# A nanobody against a bacterial effector binding domain

The target is the effector binding domain of a bacterial transcription activator from Planctomycetaceae.

Target sequence: MQEFKVIPHQSIGPIHLGMLRDNVRQIFGYPNSVEQAHVKWGIHWPDRDFFFRNAFQVTYNSEFEVTHIEVASEPDYVVTFAGINVHTANPREVIAALEKLAPVDNEFREYPVNLWSPDLDLNLFRSQTNDGNFETIGISIPTS

The binder is a nanobody of 112 residues, with three variable loops (CDR1, CDR2 and CDR3) on a supporting framework.

Starting design: EVQLVESGGGLVQAGGSLRLSCVASGITSISDYVAWYRQPPGNERDWVATIIETVEVYADSVKGRFTVSRDNAKNTLYLQMNSLEPEDTATYYCWDYDYDIWGQGTLVTVSS

Predicted starting complex, target first:
Amino acid sequence: MQEFKVIPHQSIGPIHLGMLRDNVRQIFGYPNSVEQAHVKWGIHWPDRDFFFRNAFQVTYNSEFEVTHIEVASEPDYVVTFAGINVHTANPREVIAALEKLAPVDNEFREYPVNLWSPDLDLNLFRSQTNDGNFETIGISIPTS
Amino acid sequence: EVQLVESGGGLVQAGGSLRLSCVASGITSISDYVAWYRQPPGNERDWVATIIETVEVYADSVKGRFTVSRDNAKNTLYLQMNSLEPEDTATYYCWDYDYDIWGQGTLVTVSS
Repeated sequence: MQEFKVIPHQSIGPIHLGMLRDNVRQIFGYPNSVEQAHVKWGIHWPDRDFFFRNAFQVTYNSEFEVTHIEVASEPDYVVTFAGINVHTANPREVIAALEKLAPVDNEFREYPVNLWSPDLDLNLFRSQTNDGNFETIGISIPTS
Repeated sequence: EVQLVESGGGLVQAGGSLRLSCVASGITSISDYVAWYRQPPGNERDWVATIIETVEVYADSVKGRFTVSRDNAKNTLYLQMNSLEPEDTATYYCWDYDYDIWGQGTLVTVSS
């Protein structure tokens, strides 16, 4: 079982923001599924690769550089942030640890269900509004 | 016993610079996750900057003026403060995530 550390502005596990798609695929092999960039309902949908039974999602820009990594729970790895298992730890403890490292946007519409940390470019998501564990964690390239 | 001690505060004129130090004792290495906070007089403690492993993040109010760094061989965290403004007047604290401890603080006063 592998440990994939989340390092904001940098990486989740071996996959780095800004990495070329070919290098991602050398590390993880061929993806379980692929979504090609397209336009649907007037929205631009990016190129994406899905790995580890589609739990590990990698999003690319038009130059095929990683712009976003979003990771769900999966038996083959553990995802940690600041030494905490993101998917199994109490969500209040995950939020508390995050807030000590940088402010969380408490004016974000769905806080704390959809949690956004703007300085870290980090999101946490869960579908349940009561004390359910976080289902995914994601990081994006910094916008500023 | 694990302790953090801030130093380097003092009185400085607006536009000036100061370098703060935070020395950790009672441990073999400072945490990979360390931060600077500040508490202006009569106000709450505000986040200033964090080091997350090799990545540095800054509050908008200090971006471009302050630089956080560390020297692991000396168990020391630094905050270089340039282009200081009177609004930077505060007691500055360092914080270590692994031990969940704060220093006692060092006062910075920026005069106009």

The site brings together the target's strand and loop from K5 to Q10, a loop around A82, a helical stretch from A97 to L101 with the loop after it, and another loop carrying D119 and L120. Numbering runs sequentially along each chain and follows no antibody scheme.

All structures and binding outcomes here come from computation, and none has been measured. Each variant is built on the best design so far and compared with it.

## CDR2 and CDR3 across the site

The first variant makes the change I52Y in CDR2, where the isoleucine rests against the target's P8 and L120. The result is a large predicted loss, and the starting design stays. No reliable bound structure emerges, so contacts cannot explain the loss. The larger ring may be hard to accommodate in this design.

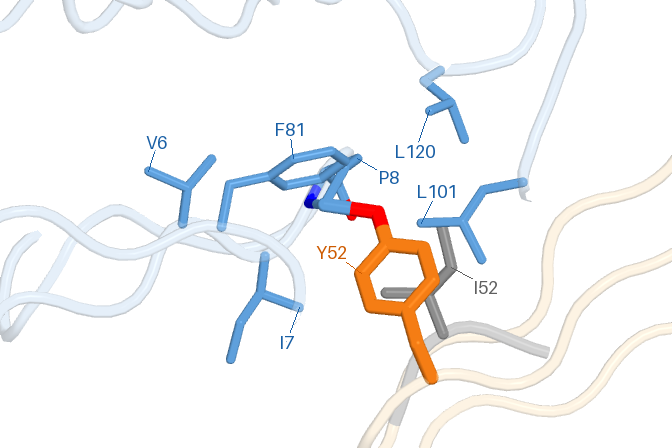
The I52Y change near the target's P8 and L120, with the old side chain gray, the new one orange and target residues blue. The close-ups each come from a single predicted structure, whose polar contacts are dashed; the text goes by what most predictions agree on, which may be fewer bonds.

Next come Y58R and Y97D together. The binder's Y58 only grazes the target's D119, while its Y97, in CDR3, hydrogen-bonds to the backbone of the target's A82 and lies against A82 and A97. This variant ranks far worse and is dropped, with no dependable binding mode. A charge beside two alanines could be costly, since it would shed water without finding a partner, but either change may be responsible.

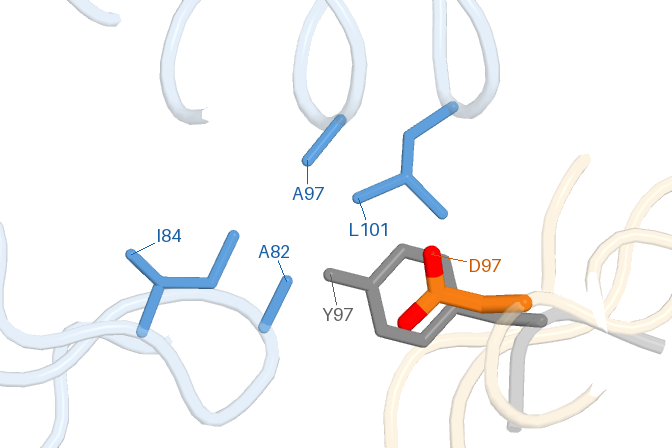
The Y97D change with the target's A82, I84, A97 and L101.

E53Y replaces a CDR2 glutamate that forms a salt bridge with the target's K5 and touches I7. It is predicted to be tolerated, with no clear gain, and is not kept. The tyrosine still touches I7, but the salt bridge goes, as do the binder's I52 contact with L120 and its T54 hydrogen bond to Q10. These interactions appear dispensable here.

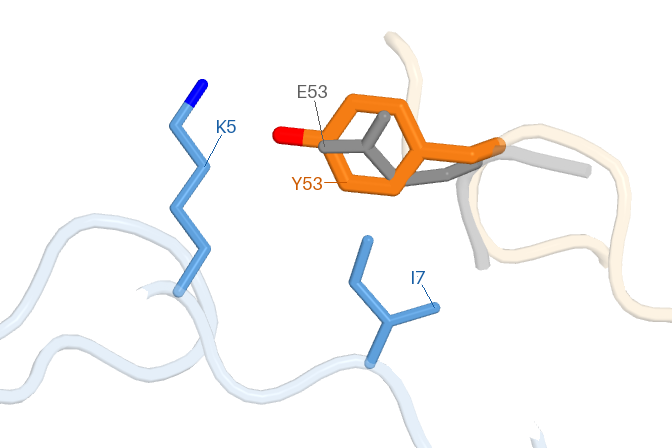
The E53Y change beside the target's K5 and I7.

Y97H puts a smaller ring in place of the tyrosine that meets the target's A82 and A97. The ranking hardly moves, so the starting design remains. Histidine keeps only the packing on A82, while the binder's V57 picks up the target's D119. The tyrosine's hydrogen bond therefore seems to add little.

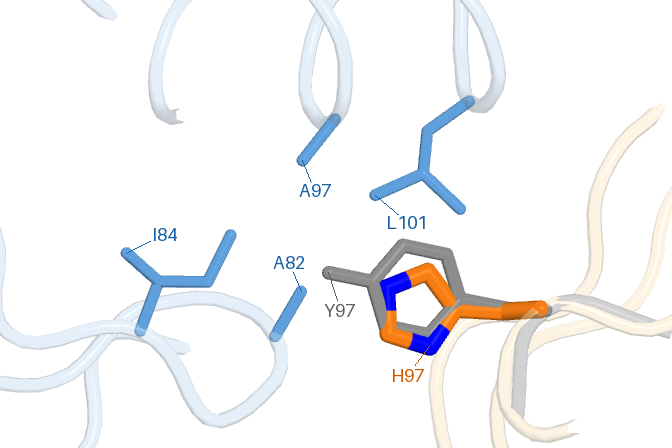
The Y97H change near the target's A82 and A97.

The next variant combines V57I and D96E. The binder's V57 leans on the target's L120, and its D96 has no lasting contact with the target. The pair brings a predicted gain and becomes the best design so far.

I57 now reaches the target's H9 and D119 as well as L120, while E96 stays out of contact. Nearby, the binder's I52 trades L120 for I7, V55 trades H9 for I7, and T54 loses its hydrogen bond to Q10. Isoleucine's extra carbon plausibly fills space between two target loops, although neither change is tested alone.

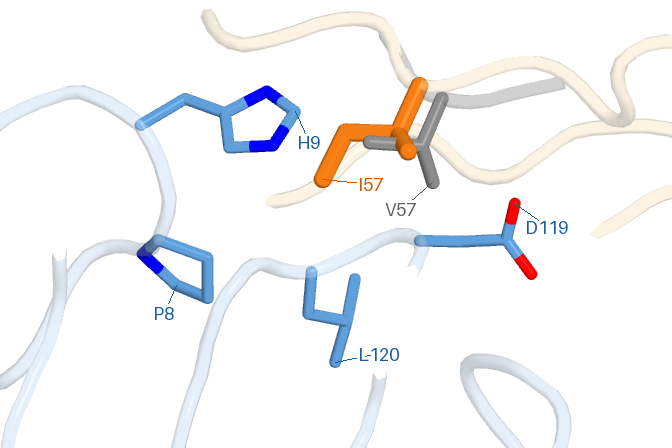
The V57I change among the target's P8, H9, D119 and L120.

T54I and Y58P alter two CDR2 residues that merely brush the target, at Q10 and D119 respectively. This variant is a poorer predicted binder and is set aside. The new residues are just as peripheral, but the binder's E53 loses both K5 and I7, and V55 also leaves I7. Proline restricts the backbone and may shift the loop, though the effect of T54I cannot be separated out.

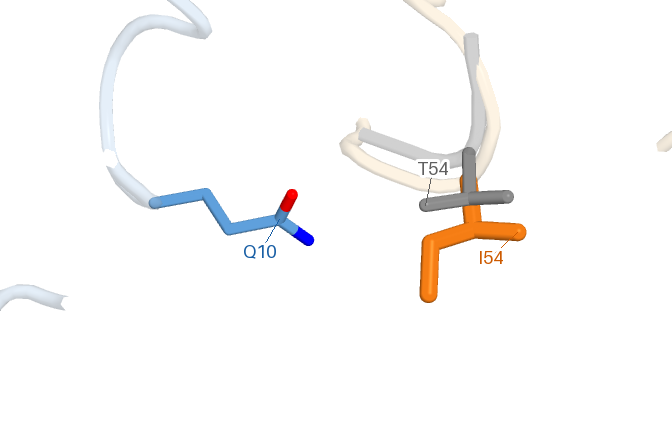
The T54I change beside the target's Q10.

## CDR3 and the helical stretch

D100Q removes the charge from the binder's D100, which forms a salt bridge with the target's K100. Predicted binding is essentially unchanged, and the aspartate stays. Glutamine makes only glancing contact with the lysine, while the binder's Y37 gains a hydrogen bond to the backbone of the target's E99. That bond may compensate, or the salt bridge may be worth little, as is common where water competes for the charges.

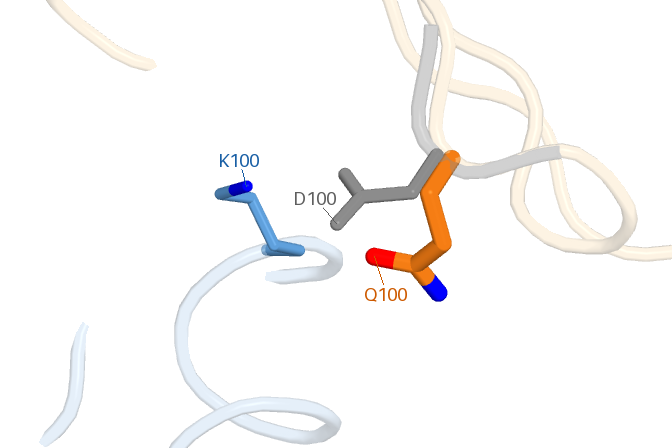
The D100Q change beside the target's K100.

Y97L exchanges the binder's tyrosine, with its packing on the target's A82 and A97 and its backbone hydrogen bond, for an aliphatic side chain. The change is predicted to be advantageous and is carried forward.

Leucine itself touches only A82, and the binder's V55 leaves I7. However, the binder's W47 and I52 now pack on the target's L101, and its Y37 hydrogen-bonds to the backbone of E99. A compact nonpolar residue may let the nanobody settle more closely on the helix. Histidine brings no such gain, so being smaller than tyrosine is apparently not enough.

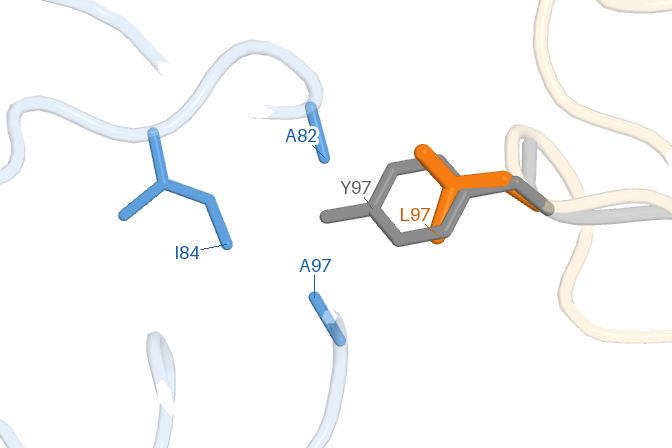
The Y97L change near the target's A82, I84 and A97.

## CDR1 and CDR2 in and around the central patch

E56L changes a CDR2 glutamate that makes no persistent contact with the target. The variant ranks about the same and is not adopted. Leucine finds no partner either, which probably explains why the added hydrophobic surface earns nothing.

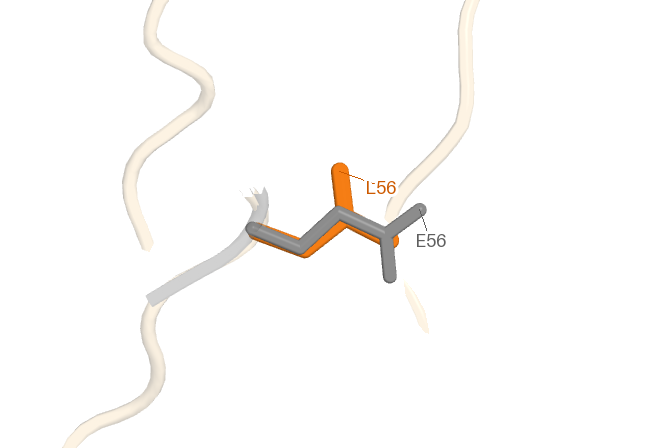
The E56L change, with no target residue close enough to be drawn.

In CDR1, Y33F removes the hydroxyl from a ring that packs against the target's A82 and L101. A predicted loss follows, and the tyrosine is retained. Phenylalanine touches the same residues, so the contacts do not account for the difference.

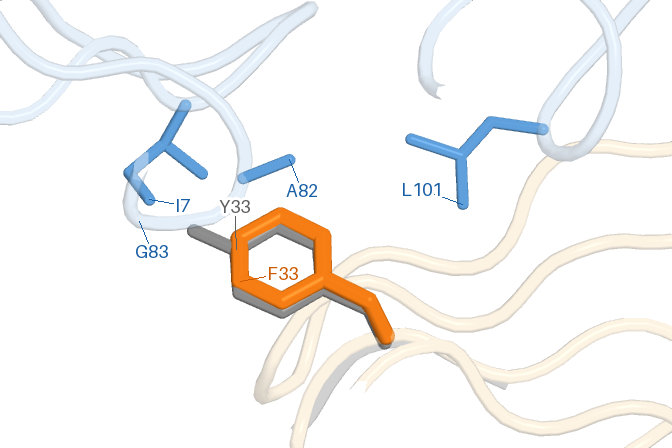
The Y33F change with the target's I7, A82, G83 and L101.

A35W puts the largest side chain in place of a binder alanine that only just reaches the target's K100. It ranks far worse and is discarded. With no trustworthy complex to inspect, a reasonable inference is that there is too little room here, either against the target's helix or among the binder's own side chains.

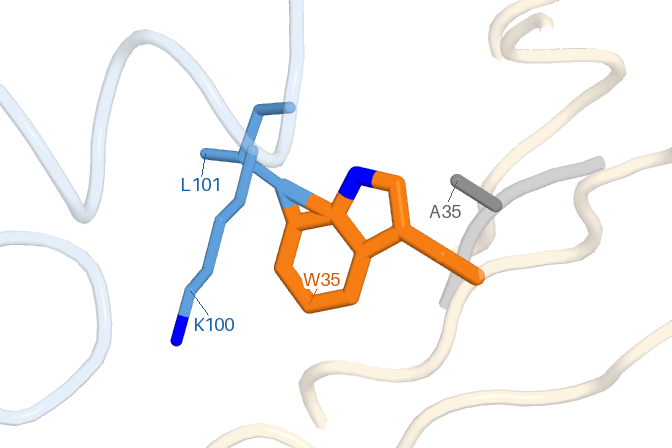
The A35W change near the target's K100 and L101.

E53K reverses the charge of a binder residue that, in the best design so far, packs on the target's I7. The change is predicted to be damaging and is left behind. The lysine sits close to the target's K5, and the binder's W95 loses its packing on L101. Since neutral tyrosine is tolerated here, repulsion between the lysines is a likelier cause than the absence of glutamate.

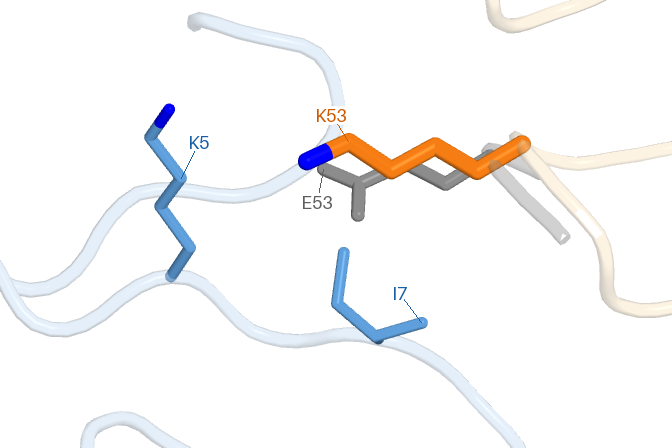
The E53K change beside the target's K5 and I7.

Y33F is next paired with A35M, altering both the ring that lies on the target's A82 and L101 and the alanine at the edge of its K100. The predicted loss is large, no convincing complex forms, and neither change is kept. Y33F alone costs less, which suggests that methionine adds to the damage, perhaps by crowding the same space as tryptophan.

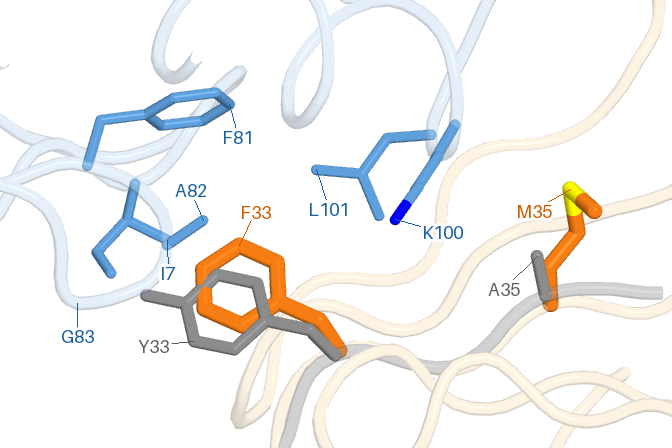
The Y33F and A35M changes with the target's A82, K100 and L101 among the nearby residues.

T50V and V55I come together in CDR2. The binder's T50 packs on the target's L101 and hydrogen-bonds to its backbone, while V55 now touches H9 and Q10. The variant ranks worse, leaving the best design so far in place.

V50 preserves the packing but has no hydroxyl for the hydrogen bond, and I55 touches only Q10. The binder's I52 also shifts from I7 and L101 to L120. Leaving a backbone polar group without its partner is a plausible cost, though V55I may contribute.

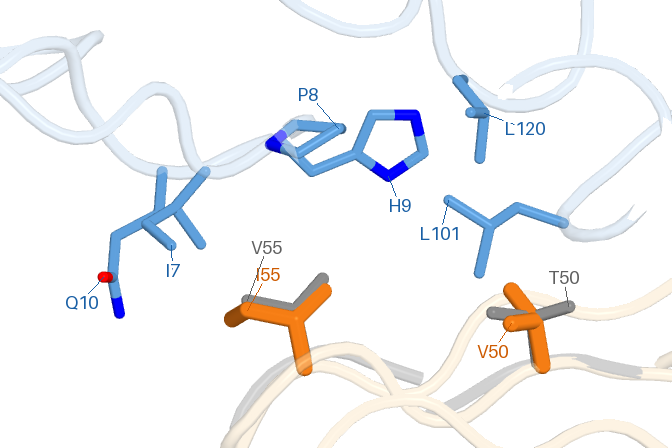
The T50V and V55I changes near the target's H9, Q10 and L101.

V55S and W95D make two nonpolar binder positions polar. The valine contacts the target's H9 and Q10, and the CDR3 tryptophan lies across its K100 and L101. This is a much poorer predicted binder, lacking any well-defined placement, and it goes no further. Replacing a broad ring with a charge beside L101 is the likelier cause, but the pair leaves that unresolved.

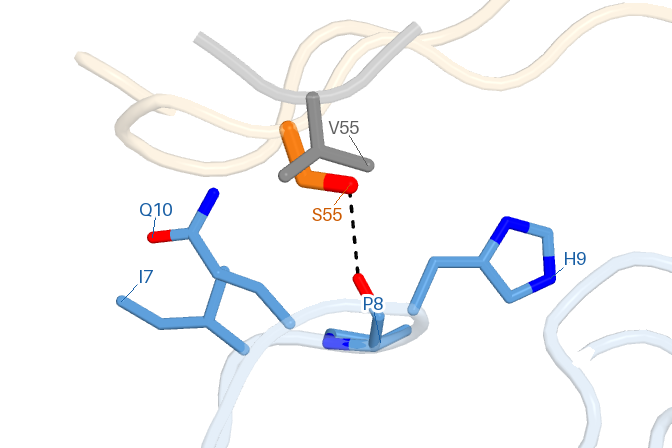
The V55S change beside the target's I7, P8, H9 and Q10.

I52Y is now made in the design carrying V57I, D96E and Y97L, where the isoleucine packs on the target's I7, P8 and L101. This time it ranks better and becomes the best design so far.

The tyrosine packs on the target's V6, I7, P8, F81, A82 and L101, and hydrogen-bonds to the backbones of V6 and A82. The binder's L97 gains A97, while Y33 loses L101, E53 loses I7 and V55 loses Q10. The ring seems to fill a nonpolar recess while its hydroxyl finds partners at the edge. Given the large predicted loss in the starting design, the intervening changes presumably position the loop to use this recess, though which of them matters is unknown.

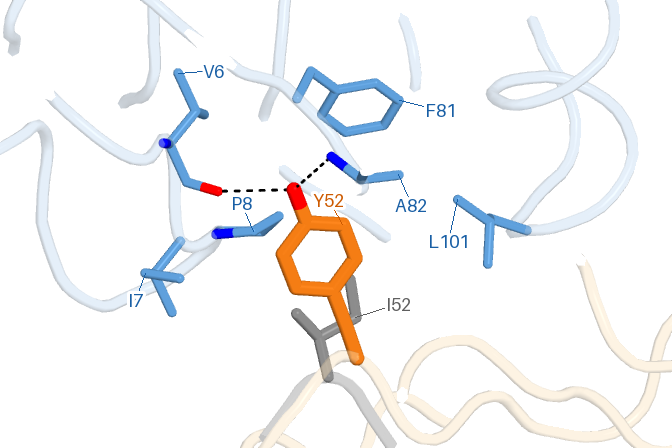
The I52Y change among the target's V6, I7, P8, F81, A82 and L101.

T50Y enlarges the binder threonine that packs on the target's L101 and bonds to its backbone. It is predicted to be severely damaging, and the threonine stays. No credible bound arrangement is found. Tyrosine also has a hydroxyl, but holds it much farther out, on a ring that probably does not fit.

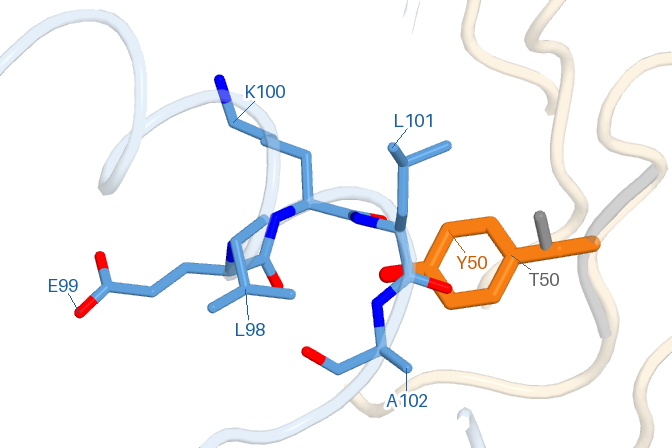
The T50Y variant laid onto the earlier design's pose, beside the target's residues L98 to A102.

T50I and Y52W replace that same threonine, bonded to the target's L101, and the tyrosine that bridges the target's V6 and A82. The combination ranks far worse and is not taken up, again without a reliable complex. Both hydroxyls disappear and both side chains grow, so lost hydrogen bonds or crowding at either position could be responsible.

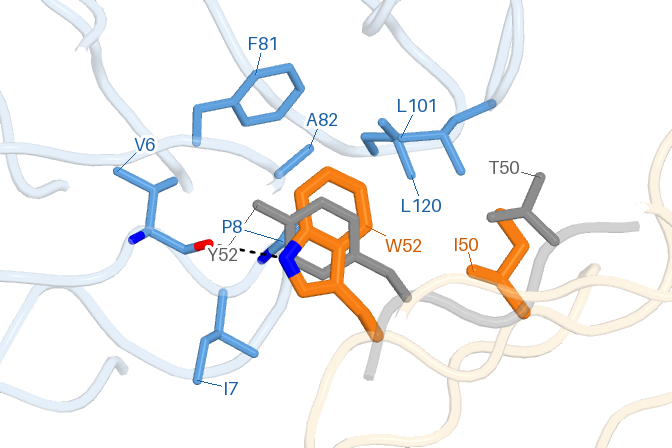
The T50I and Y52W changes near the target's V6, P8, F81, A82 and L101.

## The interface as a whole

The best design overall carries I52Y, V57I, D96E and Y97L. It is a far better predicted binder than the starting design, and its interface is modelled with confidence.

Final design: EVQLVESGGGLVQAGGSLRLSCVASGITSISDYVAWYRQPPGNERDWVATIYETVEIYADSVKGRFTVSRDNAKNTLYLQMNSLEPEDTATYYCWELDYDIWGQGTLVTVSS

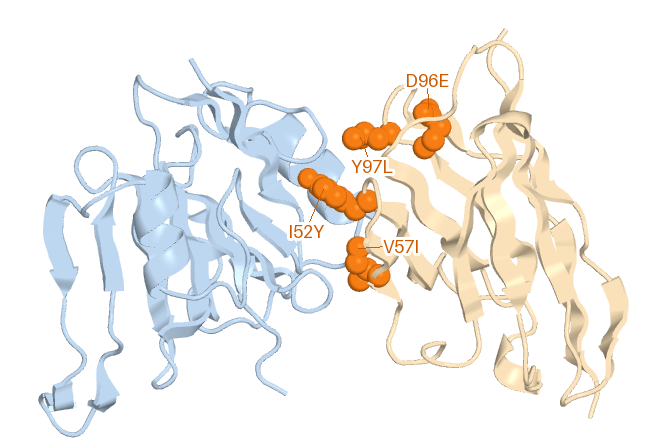
The whole final complex, with the target pale blue, the binder pale orange and the side chains that differ from the start as orange spheres.

The predictions favor a binder that surrounds the target's L101 with close packing and pairs with nearby backbone groups. The binder's W47, T50, Y52 and W95 all pack on L101, with W47 and T50 also bonding to its backbone. Framework Y37 bonds to the backbones of the target's E99 and K100, although Y37 and W47 are never varied.

On the binder, the predictions favor a small hydroxyl-bearing residue at 50, tyrosine over phenylalanine at 33, and leucine at 97 against the target's A82 and A97. Tyrosine at 52 suits the recess between the target's V6 and A82, but is favored only with the other retained changes present. Isoleucine at 57, introduced alongside E96, spans the target's H9, D119 and L120.

The salt bridges from binder positions 53 and 100 appear replaceable, and a hydrophobic residue at 56 offers no predicted gain. The predictions argue against bulk at 35 or 50 and a positive charge facing the target's K5. Less certainly, because these changes come in pairs, they also disfavor proline at 58 and aspartate at 95 or 97.